# A nanobody against the DUF91 domain-containing protein from Campylobacter

## The covered surface

The nanobody (VHH) covers a mostly polar, strand-rich face of the target. Lysine, glutamate, threonine and glutamine side chains lie around a smaller patch of isoleucine and valine, so the surface offers charges, hydrogen-bonding groups and a little greasy area.

The target is the DUF91 domain-containing protein from Campylobacter, possibly one domain of it. All the structures and binding results on this page were computed by models; none was measured, and whether any of these designs really binds is unknown.

Target sequence: MNRLLKIDKLIKQRTDKIITCSELNKELVFECNGILFTLIKVDDKTNILLNNQDIRCDYIITSNNTNEIALFIELKGSDISHAFRQIQTMKDRFSKEYLKVYGAIIYSGSPFRTIIQNSIQKAKKSGFKNVFVNRSSLVLKYIKNEIKK

Starting design: QVQLQESGGGLVQAGGSLRLSCAASGRTFRSYMMGWFRQAPGKEREFVATVTHIGSYRVYADFVKGRFTLSRDNAKNMVYLQMNSLKPEDTAVYYCGANSWLGSYNKAEDYDYWGQGTQVTVSS

Folding the sequences together gives this model.
């Protein structure tokens, strides 16, 4: 069992149905497709996993009891470059415990598409299986041992 | 905190339609998943449908089978349940509920706020 699953105070949900994360006008929905997943809120005031000054993403969805899949989630405003740094930092700290690591960034505003595309490719070269980026909302699914749009 | 008020229930013949409304008051309507549940006499409150915070995703109970359509209007703080092809087994008190993002969409205990309910009676 990885470090993230050992801290019950950070676990907000465990389900095989759907998981939702939202901030104001942004949301992510994750269809678990009958596999048990755990939602961890990293930006919790009671978070003992990270120091207050550490760069971090908002949420993590991880497969339960297998340490196979992690999805690092940032619900970010218009600063896409910062959002990519947030999920990259989380991956660098925790990826040793997972076989497949994914990112998801939900943004507002109108960043240039080439910046997004280049950042996704850079993240894949650094070891993300995929990074999903979308404006306002995103639906992801667990299918055949992978996370897909 | 949010306060919820259902309307639009009534008596209708089998095969008919009703549109239920849920008016929400409070500052943070957009912070909630909004769901409909129903309760027949002697039964537990049963999940009908839910819609996510900004309306991008909807889940329906299997018994709905395309007969009901859920929508929300965040500008007006309204949730609507359009019910078509109604059957006598749809007879129940229908409740609008608000769930503060915990992701358990089909369990009544995970909804923090409820309306008073509106009666739907479908005659054969």
């Amino acid at each position: 069992m990885n470090r993230l699953l050992k801290i019950d105070k950070l676990i907000k949900q465990r389900t095989d149905k759907i998981i939702t994360c939202s901030e104001l006008n942004k949301e992510l929905v994750f269809e678990c497709n009958g596999i048990l997943f755990t939602l961890i809120k990293v930006d919790d005031k009671t978070n003992i996993l990270l120091n207050n000054q550490d760069i971090r993403c908002d949420y993590i969805i991880t497969s339960n009891n297998t340490n196979e899949i992690a999805l690092f989630i940032e619900l970010k405003g218009s600063d896409i470059s910062h959002a990519f740094r947030q999920i990259q930092t989380m991956k660098d700290r925790f990826s040793k415990e997972y076989l497949k690591v994914y990112g998801a960034i939900i943004y507002s505003g109108s960043p240039f598409r080439t910046i997004i595309q280049n950042s996704i490719q850079k993240a894949k070269k650094s070891g993300f299986k995929n990074v999903f980026v979308n404006r306002s909302s995103l639906v992801l699914k667990y299918i055949k041992n992978e996370i897909k749009k | 905190q949010v306060q919820l008020q259902e309307s639009g229930g009534g008596l209708v013949q089998a095969g008919g339609s009703l549109r239920l409304s849920c008016a929400a008051s409070g500052r943070t309507f957009r912070s909630y998943m909004m769901g409909w549940f129903r309760q027949a006499p002697g039964k537990e409150r049963e999940f009908v449908a839910t819609v996510t915070h900004i309306g991008s995703y909807r889940v329906y109970a299997d018994f709905v089978k395309g007969r009901f359509t859920l929508s929300r209007d965040n500008a007006k703080n309204m949730v609507y349940l359009q019910m078509n092809s109604l059957k006598p087994e749809d007879t129940a008190v229908y409740y609008c509920g608000a769930n503060s993002w915990l992701g358990s969409y089909n369990k009544a205990e995970d909804y923090d706020y409820w309306g008073q309910g509106t009666q739907v009676t479908v005659s054969s």

Residues are numbered sequentially along each chain. In the starting model, CDR2 of the binder lay along target Glu27: Thr52, His53, Ile54 and Ser56 all hydrogen-bonded to it. Tyr57 sat at the end of that loop, Arg30 of CDR1 reached target Asn25, and CDR3 placed Trp101 on target Lys12 and Tyr105 on target Lys17 and Ile18.

Each round changed one or two binder residues in the best design so far, and a change was kept only if binding was predicted to improve.

## Tyr57, and its neighbours in CDR2 and CDR3

The first round tested Y57N. Tyr57 packed on target Ile18, Val29 and Val139 and both packed on and hydrogen-bonded to Glu31. The variant was predicted to bind worse and was dropped. The model gave no trustworthy placement for Asn57, but a small polar side chain probably covers the greasy patch poorly.

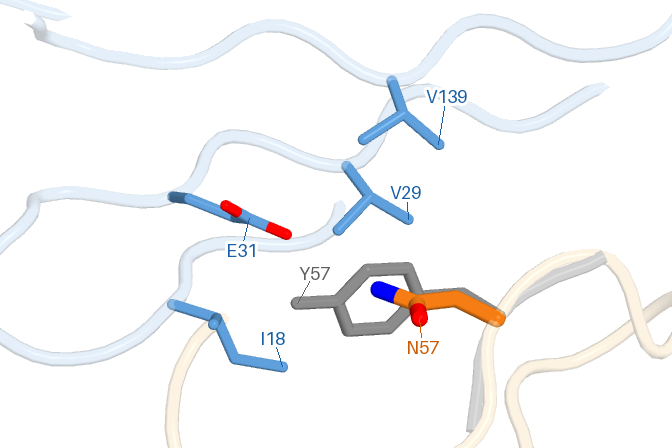
Y57N with target Ile18, Val29, Glu31 and Val139 (old side chain gray, new one orange, target residues blue), laid onto the earlier design's pose. Here and below, any dashes link polar atoms that lie close in one sampled model; the description keeps to bonds found in a majority of the models.

The next round combined H53R and G103I. His53 packed on target Ser22 and its backbone hydrogen-bonded to Glu27; Gly103, in CDR3, only grazed Gln13, Ile18 and Thr20. The pair underperformed the best design so far in silico, which stayed in place. No new contacts could be read with confidence, and the pair alone does not show which change did the harm.

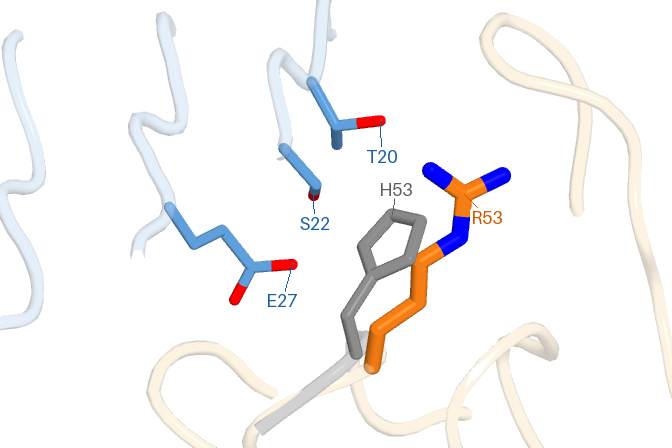
H53R near target Thr20, Ser22 and Glu27.

T52P/Y105Q then touched both loops. Thr52 hydrogen-bonded to target Glu27, while Tyr105 packed on Lys17 and Ile18. This version was predicted to bind worse and was not kept. Its pose was too uncertain to interpret, but proline lacks the hydroxyl of threonine and glutamine lacks an aromatic ring, so either loss may have contributed.

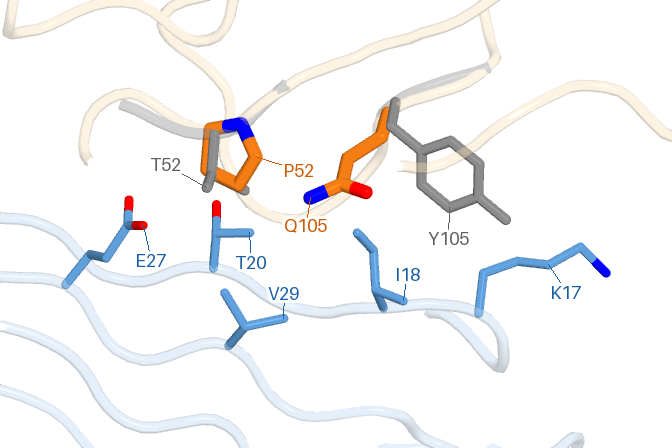
T52P and Y105Q with target Lys17, Ile18, Thr20, Glu27 and Val29, laid onto the earlier design's pose.

Y57R/S104N returned to the tyrosine on target Ile18, Val29, Glu31 and Val139, and also changed Ser104, which made only slight contact with Gln13. Again the variant underperformed in silico, and the best design so far was unchanged. Arginine could in principle pair with the negative Glu31, but no reliable pose showed it doing so, and S104N blurs the comparison.

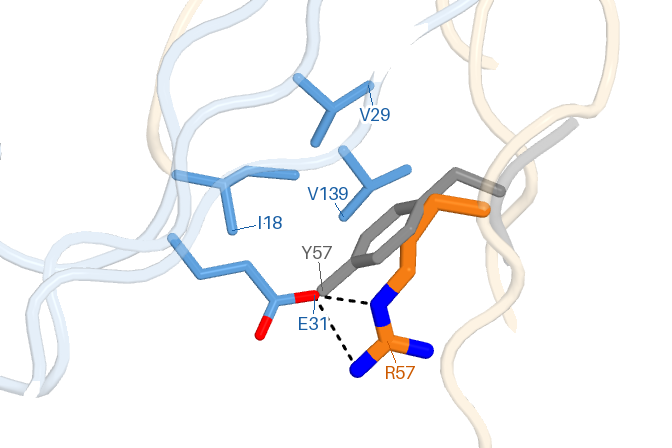
Y57R beside target Ile18, Val29, Glu31 and Val139.

H53R was next tried alone, replacing the histidine that packed on target Ser22 and used its backbone to reach Glu27. Predicted binding was about the same, so the substitution was not carried forward. The contacts of Arg53 remained unresolved. Since the same change had done worse alongside G103I, isoleucine at 103 may have been the costlier half of that pair.

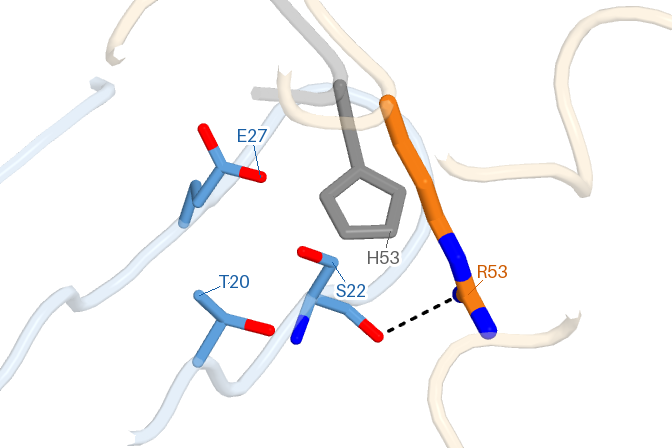
H53R alone, near target Thr20, Ser22 and Glu27.

Y57V kept a greasy side chain over target Ile18, Val29 and Val139 but gave up the hydroxyl and the ring of tyrosine, which had also engaged Glu31. It was predicted to bind worse, and Tyr57 stayed. The model did not settle on a dependable pose; valine is probably too small, and it cannot hydrogen-bond through its side chain.

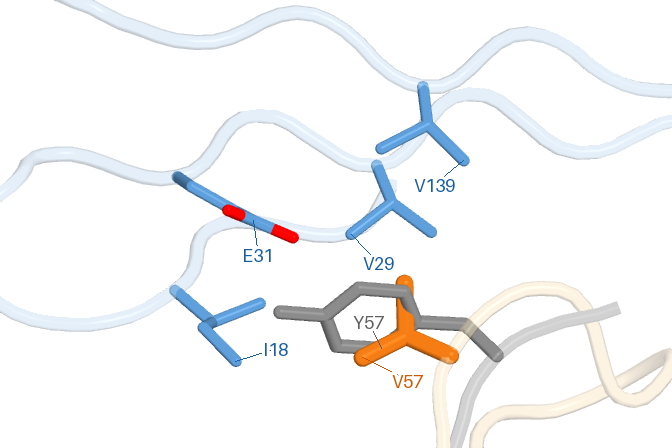
Y57V against target Ile18, Val29, Glu31 and Val139.

## Position 102 in CDR3

L102N changed a CDR3 leucine that had only brushed target Lys12 and Gln13. The variant outperformed its parent in silico and became the best design so far. Asn102 packed on target Thr20 and its side chain hydrogen-bonded to both the side chain and the backbone of that residue. A polar side chain likely suits this polar spot better than leucine, and here a single substitution isolates the effect.

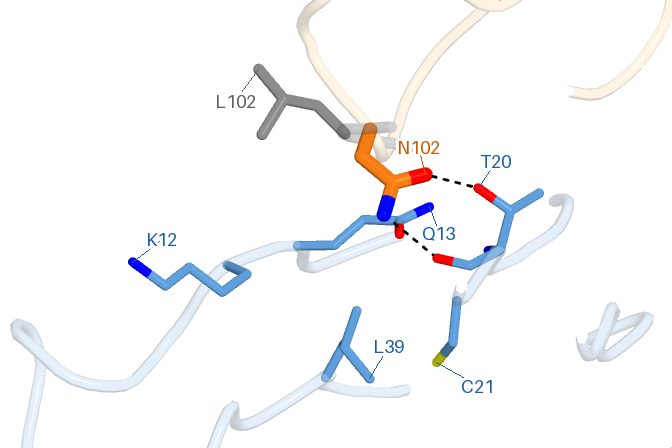
L102N with target Lys12, Gln13, Thr20, Cys21 and Leu39.

## CDR2, from Thr52 to Tyr57

With Asn102 in place, Y57Q tested the tyrosine again, its contacts with target Ile18, Val29, Glu31 and Val139 unchanged. This variant was predicted to bind far worse and was rejected. Its contacts could not be assigned, but glutamine, though able to hydrogen-bond, has no aromatic surface to offer the greasy residues.

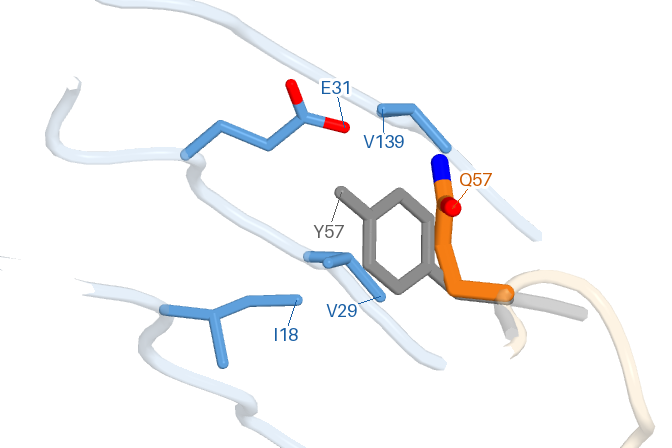
Y57Q over target Ile18, Val29, Glu31 and Val139.

T52S/Y57H altered the threonine bonded to target Glu27 together with the tyrosine on the Ile18, Val29, Glu31 and Val139 patch. The pair underperformed by a wide margin in silico and was dropped. Neither new residue had a confident position. Serine keeps a hydroxyl and histidine keeps a ring, though a smaller and more polar one, so the size of the loss is not readily explained.

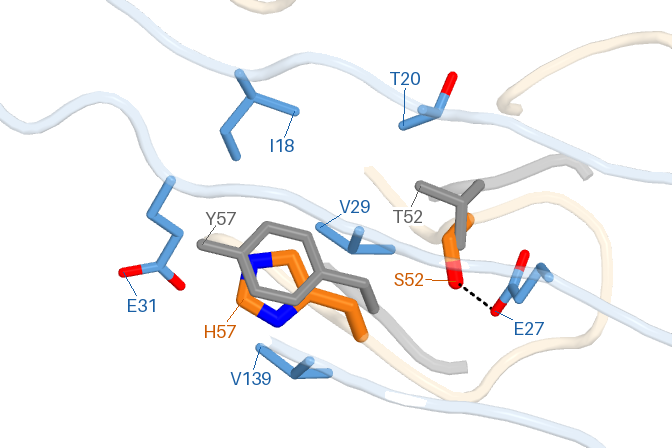
T52S and Y57H near target Ile18, Thr20, Glu27, Val29, Glu31 and Val139.

G55L/Y57F paired a glycine that only skimmed target Glu27 with the closest relative of tyrosine. Phenylalanine keeps the ring that could cover target Ile18, Val29 and Val139 but lacks the hydroxyl available for Glu31. The result was predicted to bind far worse, leaving the best design so far as it was. With no reliable pose, the loss could come from the missing hydroxyl, the bulk of Leu55, or both.

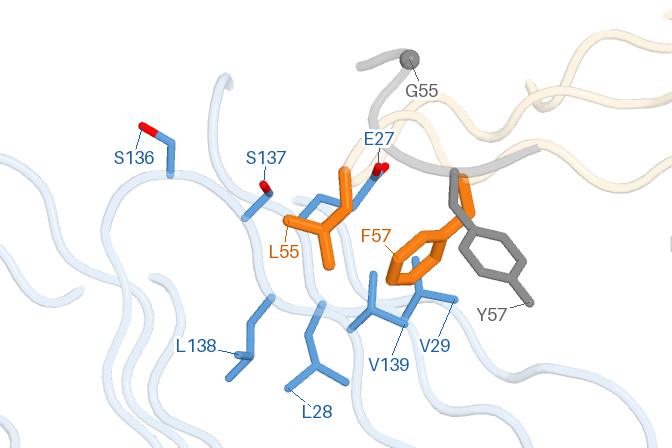
G55L and Y57F with target Glu27, Leu28, Val29, Ser136, Ser137, Leu138 and Val139, laid onto the earlier design's pose.

Y57K offered a positive charge near target Glu31 in place of the tyrosine's packing and hydrogen bond. It was predicted to bind far worse and went no further. No salt bridge could be confirmed, because the pose was unclear. A possible attraction to Glu31 evidently did not make up for losing the aromatic side chain.

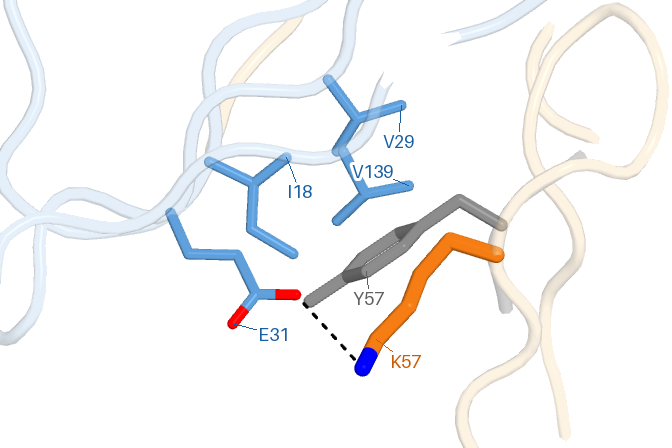
Y57K by target Ile18, Val29, Glu31 and Val139.

Y57G removed the side chain altogether, and with it the means of packing on target Ile18, Val29 and Val139 or bonding to Glu31 as tyrosine had. In silico it fell far short of the best design so far, which was retained. The modelled interface was not dependable, but glycine has no side chain to fill the space.

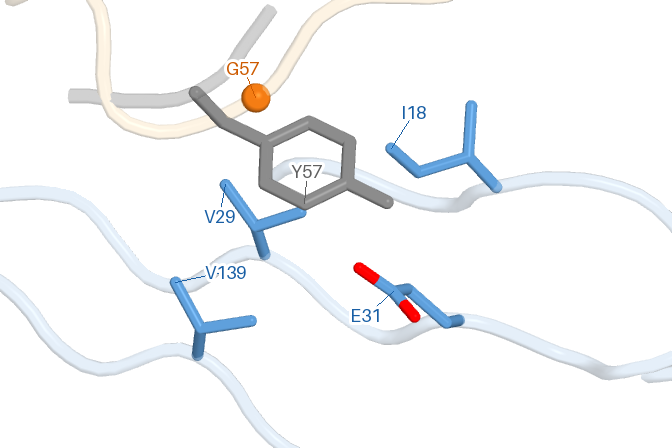
Y57G facing target Ile18, Val29, Glu31 and Val139.

S56L moved one residue back, to a serine that hydrogen-bonded to target Glu27 through both its backbone and its side chain. The substitution was predicted to bind far worse and was discarded. Where Leu56 would sit was uncertain; a greasy side chain cannot replace the serine's hydrogen bond to a charged glutamate, which probably explains part of the loss.

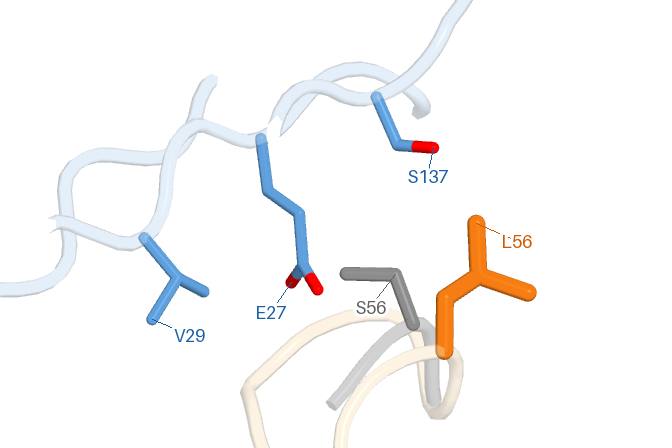
S56L near target Glu27, Val29 and Ser137.

H53E/S56T changed two residues beside target Glu27. His53 now hydrogen-bonded to Ser22 as well as packing on it, and its backbone still reached Glu27, as did the backbone and side chain of Ser56. The pair was predicted to bind far worse, so both original residues stayed. The new contacts were not resolved. Glu53 would bring a negative charge close to Glu27, a likely source of repulsion, but the share due to Thr56 is unknown.

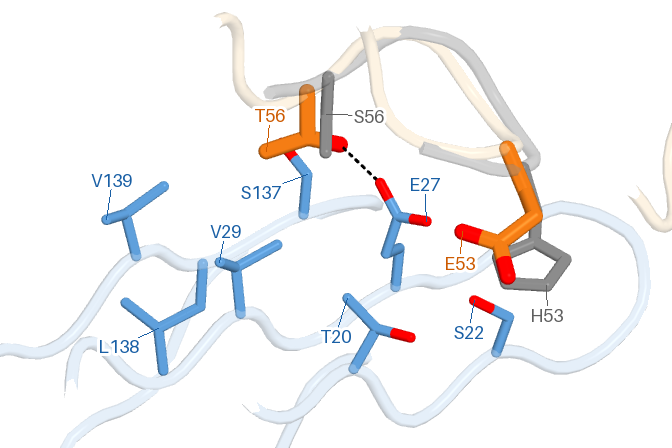
H53E and S56T with target Thr20, Ser22, Glu27, Val29, Ser137, Leu138 and Val139.

## CDR3, from position 101 to 106

W101S/G103T worked on either side of Asn102. By this stage Trp101 had no steady contact with the target, and Gly103 made a backbone hydrogen bond to target Thr15. The variant outperformed by a wide margin in silico and became the best design so far. Ser101 only grazed Thr20, while Thr103 packed on Gln13 and Thr15. Asn102 gained backbone hydrogen bonding to Thr20 and packed on Leu39, but lost its bond to the Thr20 side chain. Small polar residues may suit this stretch, though the gain cannot be divided between the two changes.

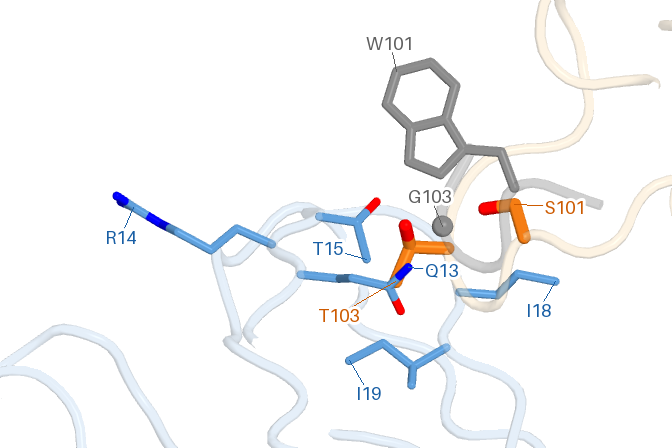
W101S and G103T with target Gln13, Arg14, Thr15, Ile18 and Ile19.

S104R/N106D followed. Ser104 had no steady contact with the target, and Asn106 lightly touched Lys17. Together the substitutions were predicted to bind better, giving a new best design so far. Asp106 formed a salt bridge with target Lys17, and Asn102 and Thr103 both gained hydrogen bonds to Gln13; Arg104 still made no steady contact. Opposite charges at Asp106 and Lys17 are a plausible reason, but neither change was tested alone.

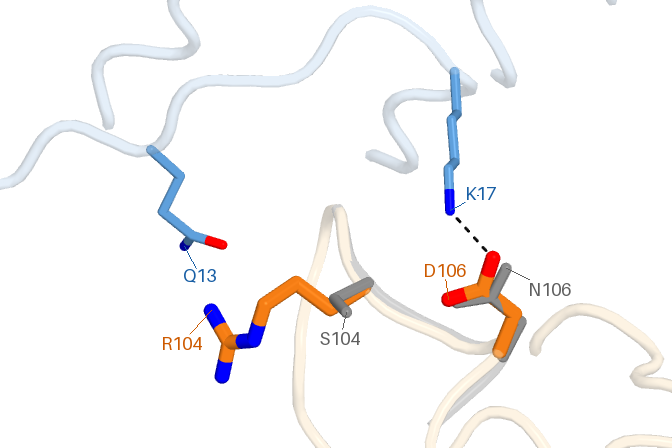
S104R and N106D with target Gln13 and Lys17.

## Thr52 and Tyr57 together

T52I/Y57H replaced the threonine hydrogen-bonded to target Glu27 and the tyrosine packed on Ile18, Val29, Glu31 and Val139. The double variant was predicted to bind far worse and was not adopted. No confident contacts emerged for either residue. Isoleucine cannot make the threonine's side-chain hydrogen bond, but histidine at 57 had also been part of an earlier poor pair, so the blame stays shared.

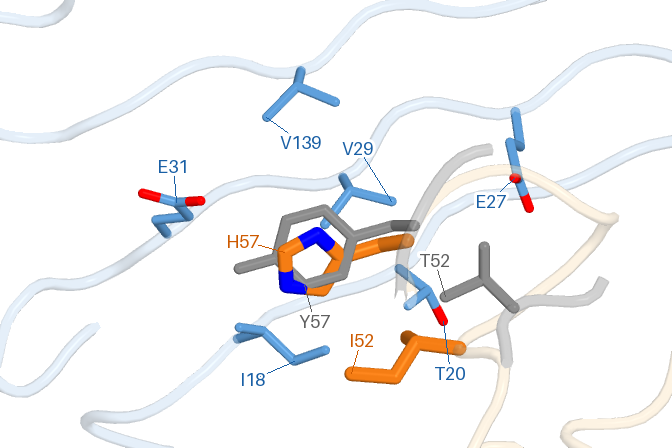
T52I and Y57H with target Ile18, Thr20, Glu27, Val29, Glu31 and Val139, laid onto the earlier design's pose.

## The resulting design

The overall best was the design carrying L102N, W101S, G103T, S104R and N106D, predicted to bind far better than the starting design.

Final design: QVQLQESGGGLVQAGGSLRLSCAASGRTFRSYMMGWFRQAPGKEREFVATVTHIGSYRVYADFVKGRFTLSRDNAKNMVYLQMNSLKPEDTAVYYCGANSSNTRYDKAEDYDYWGQGTQVTVSS

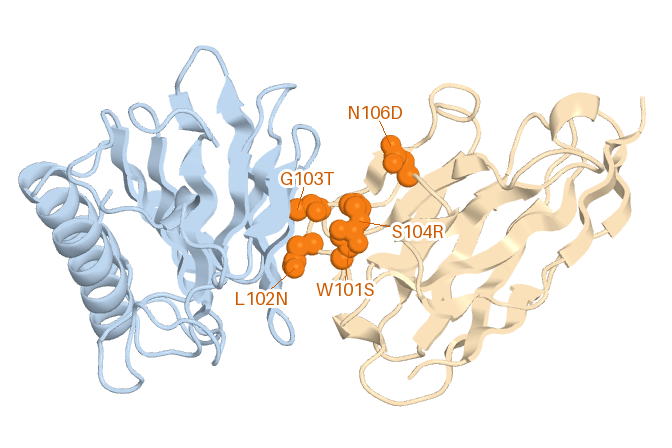
The whole final complex, target pale blue and binder pale orange, with the side chains that differ from the start as orange spheres.

## What this target wants from a binder

The predictions favor a CDR2 that stays polar along target Glu27 and ends in tyrosine. At 57, every replacement tried scored worse, including small, greasy, polar and positively charged ones; aromatic bulk with a hydroxyl seems to fit the Ile18, Val29, Val139 and Glu31 patch. Phenylalanine and histidine were tested only in pairs, so their own cost is uncertain. Ser56 is best kept, with leucine clearly disfavored. Position 53 seemed to tolerate arginine, while glutamate is a risk beside Glu27. Thr52 is worth keeping, though it was never changed alone.

In CDR3, asparagine at 102 has the clearest support, bonding to target Thr20. Threonine at 103 and aspartate at 106, facing Gln13 and Lys17, look favorable but arrived with other changes. Tyr105, which packs on Lys17 and Ile18, is a sensible residue to retain. The predictions advise against greasy side chains where the target offers hydrogen bonds, and against giving up the tyrosine at 57 for a charge.